The starting design is an antibody Fv modelled against an FHA domain-containing protein from an unclassified cyanobacterium, where it sits on a surface made mostly of loops.

Target sequence: MITVTLLHPTQPVTVQTWSFDTKLTIAIGRATENDVVIYSPVVSRHHVEIQFTQTYWNLVNLGTNGTYIDGKLIQEISVTDGLIVRLARTGPRIQIYLDRPVETTPPLTLADWYNPPFGEGVTVSFEQ

Starting design: VH: QVQLQQSGTELKKPGASVKISCKATGYTYTDDYSEWIKQRPGHGLEWIGEIFLSSGYSNYNENFKGKATFTANTSSNTVYMQLSSLTSEDSAVYYCARHELDFLPIYWGQGTLVTVSA VL: DIVMTQSQKFMSTSVGDRVSVTCKASQNVFGELAWYQEKPGQSPKTLIYSASTRDSGVPDRFTGSASGTDFTLTITNVQSEDLAEYFCQQILSPPTTFGGGTKLEIK

This is the structural model for those sequences.
């Protein structure tokens, strides 16, 4: 099981959570066909892909604006439990958890600085 | 409110080095970076580079690689820039700026005048 | 590198007027643009970030807007204290880059 969380930009809270039990490839980006849809103008339609390689999870950048860990541009990295990456230099952060459910706060009613599409199955609210 | 305080004016001879400090107060976020900017009379603003406080990772403008070096002391919330092998071309006002990621405001230091003369 | 162009190096205006300072990016910067004001003898001050968001304490007469790669800082009801040089900066991609500046003179 792999869990992807979208982090709040200014508070130590989770905005949105996705969990996957059986998928071996998780696509992340702005386009609605991704497994994890994140609306930000700086996030590419297809930004990162998390791939299981039989022994570990691997994160690969596909985004034009890049993917960053603590200001360092990365192309590819082995996923460790709790890994945080930033999509584009100034974009949203996601956190990846391996083989455990992540306890989340209830979502807030609005995702104010993200502009989510009308898409299937991924509609959440921020906790106030 | 965030305030950035830079070290004072420096008068140096060619070939010396200088270390400029930039201390932040009122700061509540750690997911940010500091940048350094050079301003010469009659010139625009020139980006020297940036340092990320959480990691110490630095990016340098190619024109300043070997000239500028960034360090940080996270316990005092202070970043430093050292300029080496000073020449008259290094005479400028140097600003630090602090950028909060995720569309938050940008804060400027008051500037540090460095004068290099024989 | 992303080039930021402020084609007007000098502008002259009068108190009470409306003036627009322009900045053009050489490629899409996705709204990751800031405007700064540098008054004579003072350090730069942030006016606008994220292309259109006013920094705290900035008067409503300063407005940022964008159309594609064209960015505009509009100052309405110009005041004598608006005598300054105005710079744009893209913060999307290192090296981050500044426009060449626009000096606003008040008659």
């Amino acid at each position: 099981m792999i869990t992807v969380t979208l982090l709040h930009p200014t508070q130590p809270v989770t905005v949105q959570t996705w969990s996957f039990d059986t998928k071996l490839t998780i696509a992340i980006g702005r386009a609605t066909e991704n497994d994890v849809v994140i609306y930000s103008p700086v996030v590419s339609r297809h930004h990162v892909e998390i791939q299981f390689t039989q022994t570990y999870w691997n994160l690969v950048n596909l985004g034009t604006n890049g993917t960053y860990i603590d200001g360092k541009l990365i192309q590819e990295i082995s996923v460790t439990d709790g890994l945080i990456v930033r999509l584009a230099r100034t974009g949203p952060r996601i956190q990846i958890y391996l083989d455990r459910p992540v306890e989340t706060t209830p979502p807030l009613t609005l995702a104010d600085w993200y502009n989510p599409p009308f898409g299937e199955g991924v509609t959440v609210s921020f906790e106030q | 409110q965030v305030q950035l305080q830079q070290s004072g004016t420096e008068l140096k001879k060619p070939g010396a080095s200088v270390k400029i400090s930039c201390k932040a107060t009122g700061y509540t976020y750690t997911d940010d970076y500091s940048e350094w900017i050079k301003q010469r009379p009659g010139h625009g603003l020139e980006w020297i580079g940036e340092i990320f406080l959480s990691s110490g990772y630095s990016n340098y403008n190619e024109n300043f690689k070997g000239k500028a070096t960034f360090t940080a002391n996270t316990s005092s919330n202070t970043v430093y820039m050292q300029l080496s092998s000073l020449t008259s071309e290094d005479s400028a006002v140097y600003y630090c700026a602090r950028h909060e990621l995720d569309f938050l405001p940008i804060y400027w230091g008051q500037g540090t005048l460095v004068t290099v003369s024989a | 590198d992303i080039v930021m162009t402020q084609s007007q190096k000098f502008m002259s205006t009068s108190v009470g007027d409306r003036v627009s300072v322009t900045c053009k990016a050489s490629q899409n910067v996705f709204g990751e643009l800031a405007w700064y004001q540098e008054k004579p003898g003072q350090s730069p001050k942030t006016l606008i970030y994220s292309a259109s968001t006013r920094d705290s304490g900035v008067p409503d007469r300063f407005t940022g807007s964008a159309s594609g790669t064209d960015f505009t800082l509009t100052i309405t009801n110009v005041q004598s204290e608006d005598l300054a040089e105005y710079f744009c900066q893209q913060i999307l991609s290192p090296p981050t880059t500044f426009g060449g500046g626009t000096k606003l003179e008040i008659k």

Residues are numbered sequentially along each chain. Every structure and outcome here is computed, and none has been tested by experiment.

The target's Arg89 lies at the center of the interface. It forms a salt bridge with heavy-chain Glu50, hydrogen bonds with heavy-chain Tyr33 and the backbone of light-chain Ile91, and rests against light-chain Pro94. The target's Arg86 pairs with heavy-chain Asp31 and Asp102. CDR-H2 covers the target loop from Asp70 to Lys72, while the light chain meets the target's Val42, Asn65 and Thr90. Each mutant is built on the best design so far, the current lead, and compared with it.

The first mutant changes heavy-chain Tyr57 to Gln, and predicted binding is reduced. In CDR-H2, the tyrosine lies against the target's Gly71 and Lys72, whereas the glutamine mutant cannot be placed on the target with confidence. A flexible amide may be a poor substitute for that flat ring surface. The starting design remains the lead.

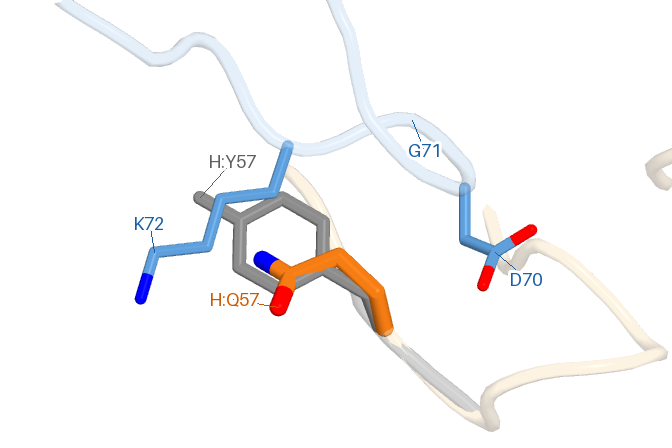
Heavy-chain Tyr57 to Gln is overlaid on the earlier pose near target Asp70, Gly71 and Lys72, with the old side chain gray, the new one orange and target residues blue. Each close-up shows one of several predicted models, with close polar atoms joined by dashes; the discussion ignores those that don't recur across predictions.

A mutant combining heavy-chain Asp31 to Asn, Leu101 to Arg and Phe103 to Thr is set against the current lead, and its predicted binding is inferior. No reliable pose emerges. Asp31 in CDR-H1 loses the charge that pairs with the target's Arg86, and Leu101 in CDR-H3, which leans on the same arginine, becomes positive. Both could disfavor that site, though Phe103, with no consistent target contact, might matter for loop shape. All three mutations are dropped.

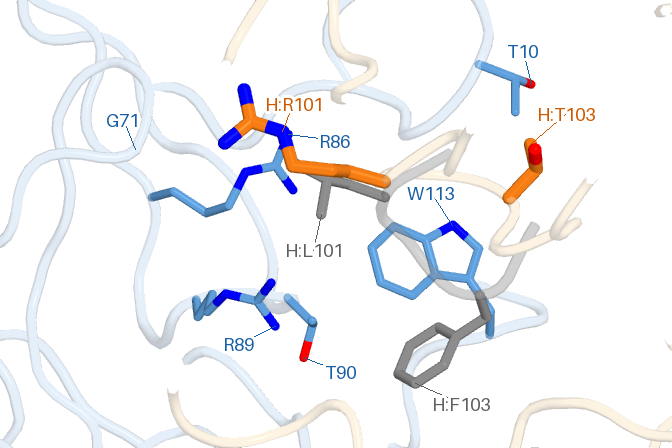
Heavy-chain Leu101 to Arg and Phe103 to Thr are overlaid on the earlier pose, with target Arg86, Arg89 and Thr90.

With heavy-chain Phe52 to Tyr, heavy-chain Tyr57 to Asn and light-chain Ser93 to Asn, computed binding is judged better. Tyr52 keeps the ring contact with the target's Asp70 and Gly71. Asn57 still touches Lys72 and adds a hydrogen bond to the Asp70 backbone, which its amide, shorter than glutamine's, may be well placed to reach. Asn93 in CDR-L3 only grazes the target, much as serine does.

The pose also shifts. Heavy-chain Tyr33 now hydrogen bonds to the target's Gly71 backbone and heavy-chain Asp31 reaches the target's Arg93, while heavy-chain Asp102 loses its salt bridge to Arg86. No single mutation can take the credit, and all three pass into the new lead.

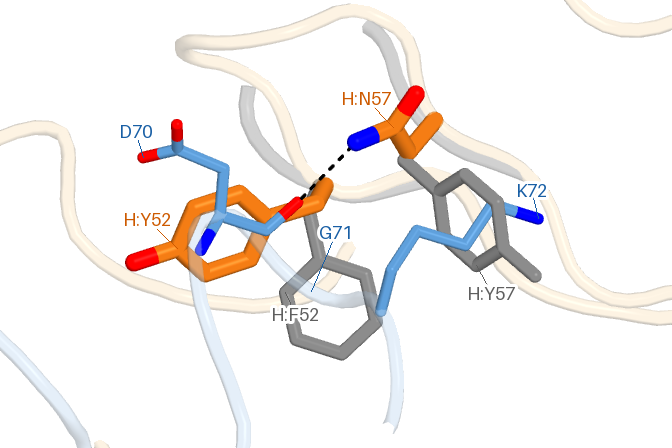
Heavy-chain Tyr57 to Asn and Phe52 to Tyr are shown by target Asp70, Gly71 and Lys72, with the old binder overlaid on the new pose.

For heavy-chain Tyr52 to Gln with light-chain Asn28 to Asp and Phe30 to Gly, the prediction is a large loss, with no dependable pose. In the lead, Tyr52 covers the target's Asp70 and Gly71. In CDR-L1, Asn28 hydrogen bonds to the target's Ser125 backbone, and Phe30 spreads over Pro41, Val42, Asn65, Phe126 and Gln128. Removing both rings probably costs buried surface, and aspartate lacks asparagine's side-chain hydrogen bond donor. The lead is unchanged.

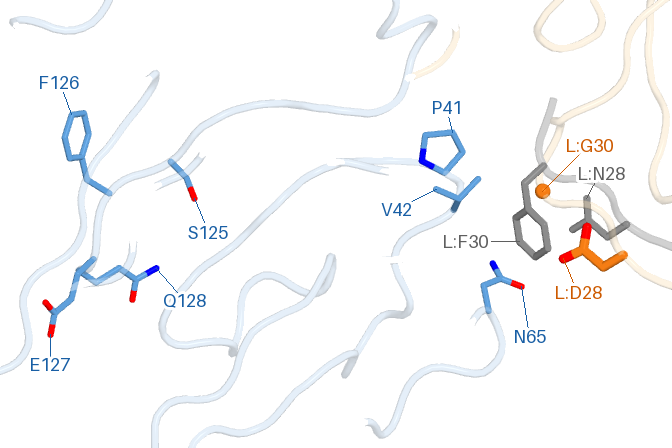
Light-chain Phe30 to Gly and Asn28 to Asp are shown with target Pro41, Val42, Asn65 and Ser125 through Gln128.

Changing heavy-chain Asp31 to Tyr, light-chain Asn28 to Met and light-chain Ser52 to Asp renders the binder far less sticky in the model. Its placement becomes uncertain. Tyrosine cannot reproduce Asp31's salt bridges to the target's Arg86 and Arg93. Methionine is ill suited to Asn28's hydrogen bond with the target's Ser125, and aspartate may not replace the bond from Ser52, in CDR-L2, to the target's Pro117 backbone. Any of these could contribute, and none is kept.

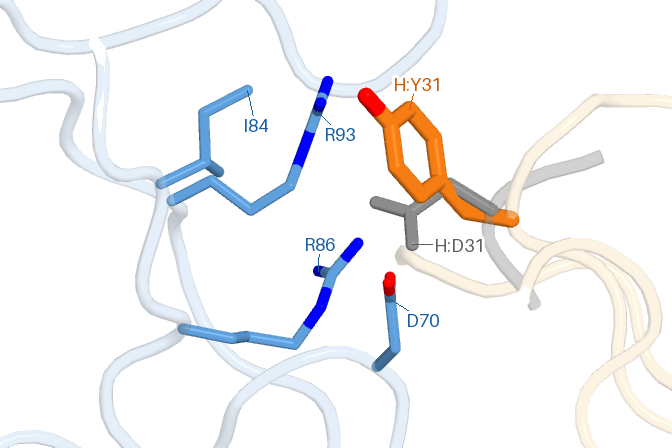
Heavy-chain Asp31 to Tyr is shown with target Asp70, Ile84, Arg86 and Arg93.

Once light-chain Phe30 to Leu, Glu32 to Gln and Ser52 to Leu are made, the binder is expected to grip much more loosely. Its pose is unresolved. Leucine offers less surface than Phe30 to the target patch around Pro41 and Val42, and it lacks the hydroxyl that Ser52 can offer the Pro117 backbone. Neutralizing Glu32 may weaken its hydrogen bond to the target's Thr90. These effects cannot be separated, and the lead stands.

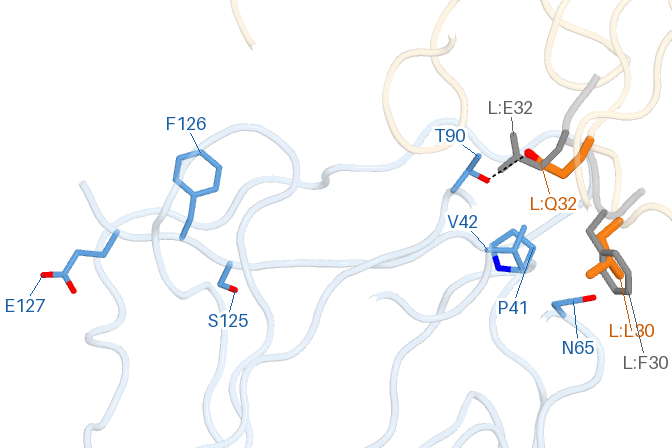
Light-chain Phe30 to Leu and Glu32 to Gln are shown with target Pro41, Val42, Asn65 and Thr90.

After light-chain Thr96 to Leu, predicted binding improves. This CDR-L3 threonine hardly reaches the target's Arg89, but leucine sits against it. Arginine has a hydrocarbon stem as well as a charged tip, so a nonpolar neighbor can suit it.

The pose adjusts so that heavy-chain Glu35 gains a salt bridge to Arg89 and heavy-chain Asp102 regains one to Arg86. Meanwhile, heavy-chain Asp31 stops resting on the target's Arg93, and heavy-chain Leu101 and Asp102 lose contacts with Thr90. The gain plausibly comes from enclosing Arg89 more fully. Leu96 joins the lead.

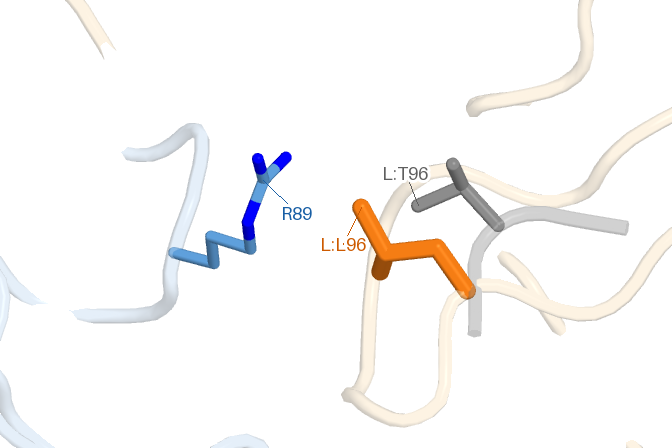
Light-chain Thr96 to Leu is shown beside target Arg89.

The light-chain Phe30 to Ile mutant proves inferior to the current lead in predicted binding. At this stage the ring touches the target's Pro41, Val42 and Asn65. Isoleucine keeps Pro41 and Val42 but falls short of Asn65, which may account for the loss. Phe30 stays.

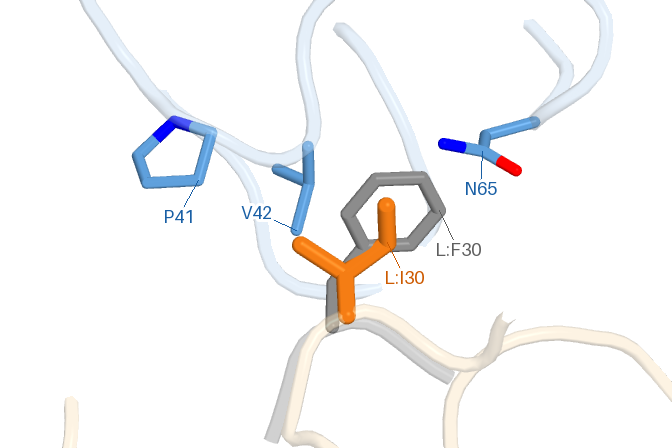
Light-chain Phe30 to Ile is shown with target Pro41, Val42 and Asn65.

With light-chain Pro94 to Leu, modelled binding is judged better. Proline in CDR-L3 touches the target's Arg89, whereas leucine extends to Tyr68 and Leu73, whose aromatic and aliphatic surfaces are natural partners for it. Heavy-chain Asn59 also gains a hydrogen bond to the Leu73 backbone, though heavy-chain Asp102 leaves the target's Pro9. Covering the hydrophobic patch is the likely benefit, and Leu94 is carried forward.

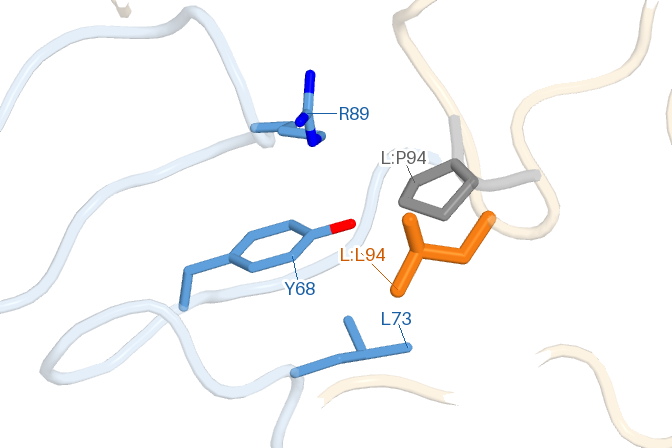
Light-chain Pro94 to Leu is shown with target Tyr68, Leu73 and Arg89.

For heavy-chain Ser55 to Tyr, heavy-chain Asn59 to Asp and light-chain Leu92 to Gln, the computed result is a large loss. No trustworthy pose is found. In CDR-H2, Ser55 hydrogen bonds to the target's Asp70 backbone, and Asn59 to the backbone of Gly71 and Leu73. Tyrosine may be too bulky for the first role, and aspartate cannot donate as an amide does. In CDR-L3, glutamine puts a polar group where Leu92 meets the target's Val42 and Asn65. The blame cannot be apportioned, and the set is discarded.

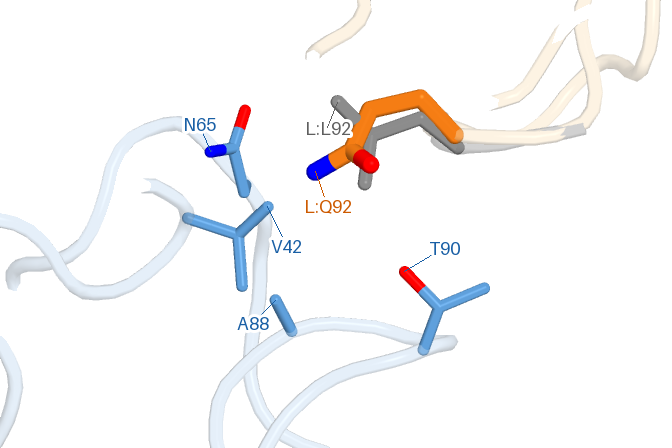
Light-chain Leu92 to Gln is overlaid on the earlier pose, with target Val42, Asn65, Ala88 and Thr90.

Together, heavy-chain Glu35 to Pro, heavy-chain Tyr52 to Leu and light-chain Phe30 to Leu make the binder far less sticky, as modelled. Proline forfeits Glu35's salt bridge to the target's Arg89 and could disturb the local backbone. Leu52 still touches the target's Asp70 and Gly71, while Leu30 keeps Val42 but loses Pro41. The missing salt bridge is a reasonable suspect, although it is not tested alone. The lead stays as it is.

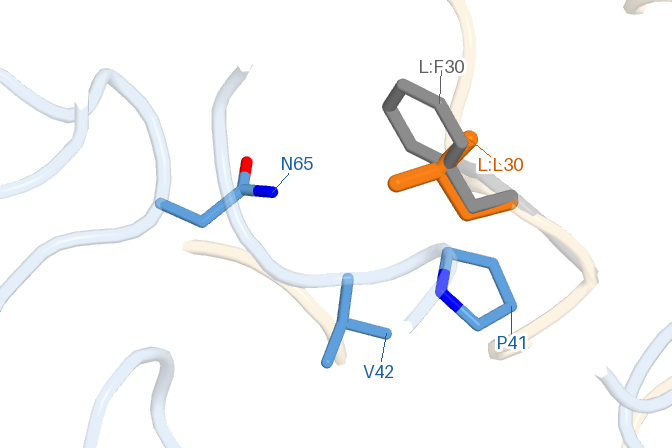
Light-chain Phe30 to Leu is shown by target Pro41, Val42 and Asn65, with the old binder overlaid on the new pose.

Once heavy-chain Asp102 to Lys is made, the binder is predicted to grip more tightly. This CDR-H3 residue gives up its salt bridge to the target's Arg86, and instead lies along Thr10 and hydrogen bonds to its backbone. Lysine's length and terminal amine suit such a reach. Heavy-chain Asp31 still pairs with Arg86, which may explain why this charge reversal is affordable. Lys102 enters the lead.

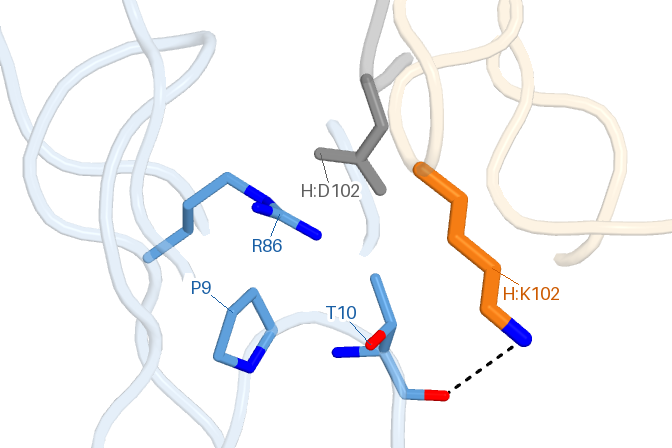
Heavy-chain Asp102 to Lys is shown with target Pro9, Thr10 and Arg86.

After heavy-chain Leu104 to Asp, predicted binding is essentially unchanged. The CDR-H3 leucine only brushes the target's Thr90, and aspartate makes no lasting contact. Even a sharp change in chemistry seems to matter little at this fringe position. The lead keeps Leu104.

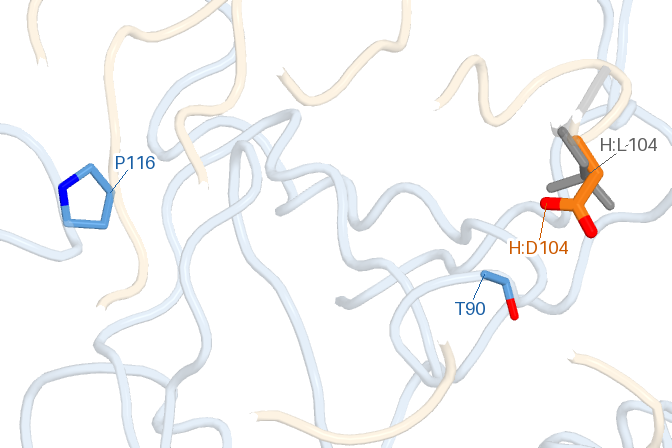
Heavy-chain Leu104 to Asp is shown with target Thr90 and Pro116.

The light-chain Ile91 to Leu mutant is indistinguishable from the current lead in computed binding. Both versions of this CDR-L3 residue hydrogen bond to the target's Arg89 through their own backbone, so a conservative side-chain swap presumably leaves the useful part intact. Ile91 is retained.

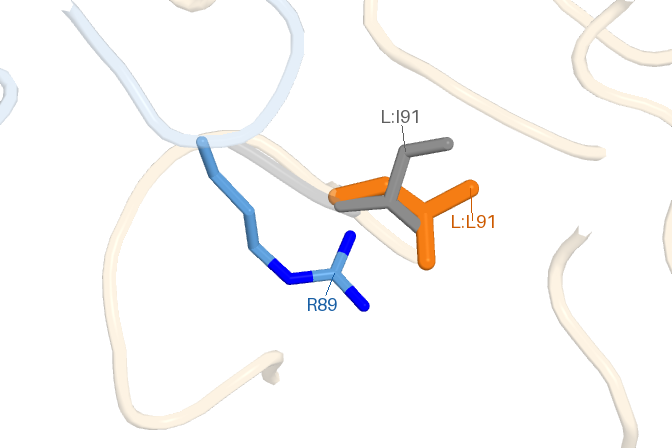
Light-chain Ile91 to Leu is shown beside target Arg89.

With light-chain Leu94 to Pro, restoring the original residue, predicted binding is judged worse. Proline returns to the target's Arg89 and gives up Tyr68 and Leu73. This reversal supports the inference that the hydrophobic patch is the more valuable contact for this position. Leu94 stays.

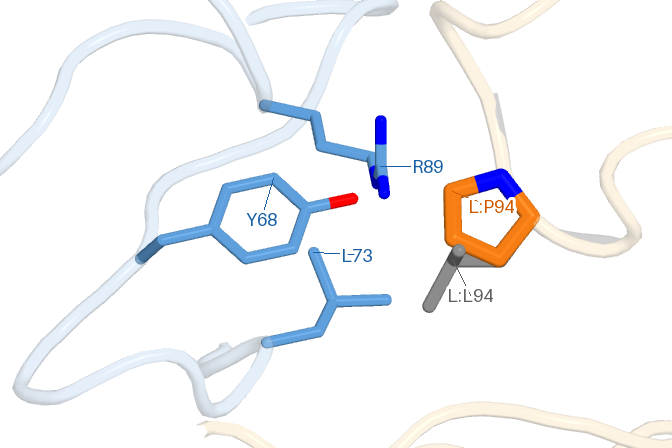
Light-chain Leu94 to Pro is shown with target Tyr68, Leu73 and Arg89.

For light-chain Phe30 to Val, the prediction is parity with the current lead. Both side chains touch the target's Pro41 and Val42, and light-chain Glu32 picks up a contact with Val42 in the mutant. Phe30 no longer reaches Asn65 in this lead, which may be why valine is tolerated now although isoleucine was not earlier. Phe30 is kept.

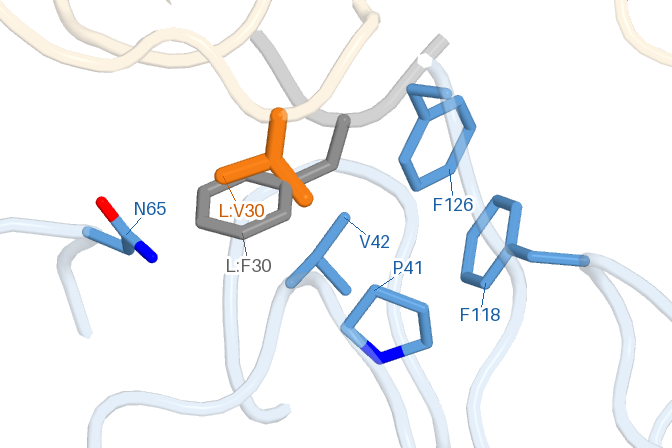
Light-chain Phe30 to Val is shown with target Pro41, Val42, Asn65, Phe118 and Phe126.

The best design overall carries heavy-chain Phe52 to Tyr, Tyr57 to Asn and Asp102 to Lys, with light-chain Ser93 to Asn, Pro94 to Leu and Thr96 to Leu. It is predicted to bind far better than the starting design, and its interface is modelled with confidence.

Final design: VH: QVQLQQSGTELKKPGASVKISCKATGYTYTDDYSEWIKQRPGHGLEWIGEIYLSSGNSNYNENFKGKATFTANTSSNTVYMQLSSLTSEDSAVYYCARHELKFLPIYWGQGTLVTVSA VL: DIVMTQSQKFMSTSVGDRVSVTCKASQNVFGELAWYQEKPGQSPKTLIYSASTRDSGVPDRFTGSASGTDFTLTITNVQSEDLAEYFCQQILNLPLTFGGGTKLEIK

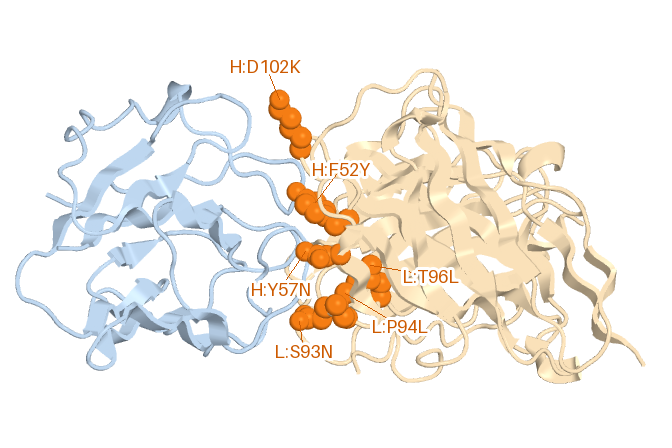
The whole final complex is shown with the target pale blue, the binder pale orange and side chains that differ from the start as orange spheres.

The predictions favor a binder that surrounds the target's Arg89, with acids at heavy-chain 35 and 50, hydrogen bonds from heavy-chain His99 and the light-chain 91 backbone, and close contact from heavy-chain Tyr33 and light-chain Leu96. They favor leucine at light-chain 94 for the target's Tyr68 and Leu73, and lysine at heavy-chain 102 for Thr10, with heavy-chain Asp31 left to pair with Arg86.

Along the target's Asp70 to Leu73, the preferred design places a ring at heavy-chain 52 and small polar residues at 55, 57 and 59 that hydrogen bond to the backbone. Around the target's Pro41, Val42 and Asn65, it uses hydrophobic residues at light-chain 30 and 92 and a hydrogen bond from light-chain Asn93, while light-chain Glu32 holds Thr90.

The single mutations argue against glutamine at heavy-chain 57, proline at light-chain 94 and isoleucine at light-chain 30, although the size needed at 30 appears to depend on the pose. The combined mutants suggest, less directly, avoiding the loss of heavy-chain Asp31 or Glu35, or of side chains that hydrogen bond to the target's backbone. Heavy-chain 104 and the side chain of light-chain 91 appear to leave room for variation.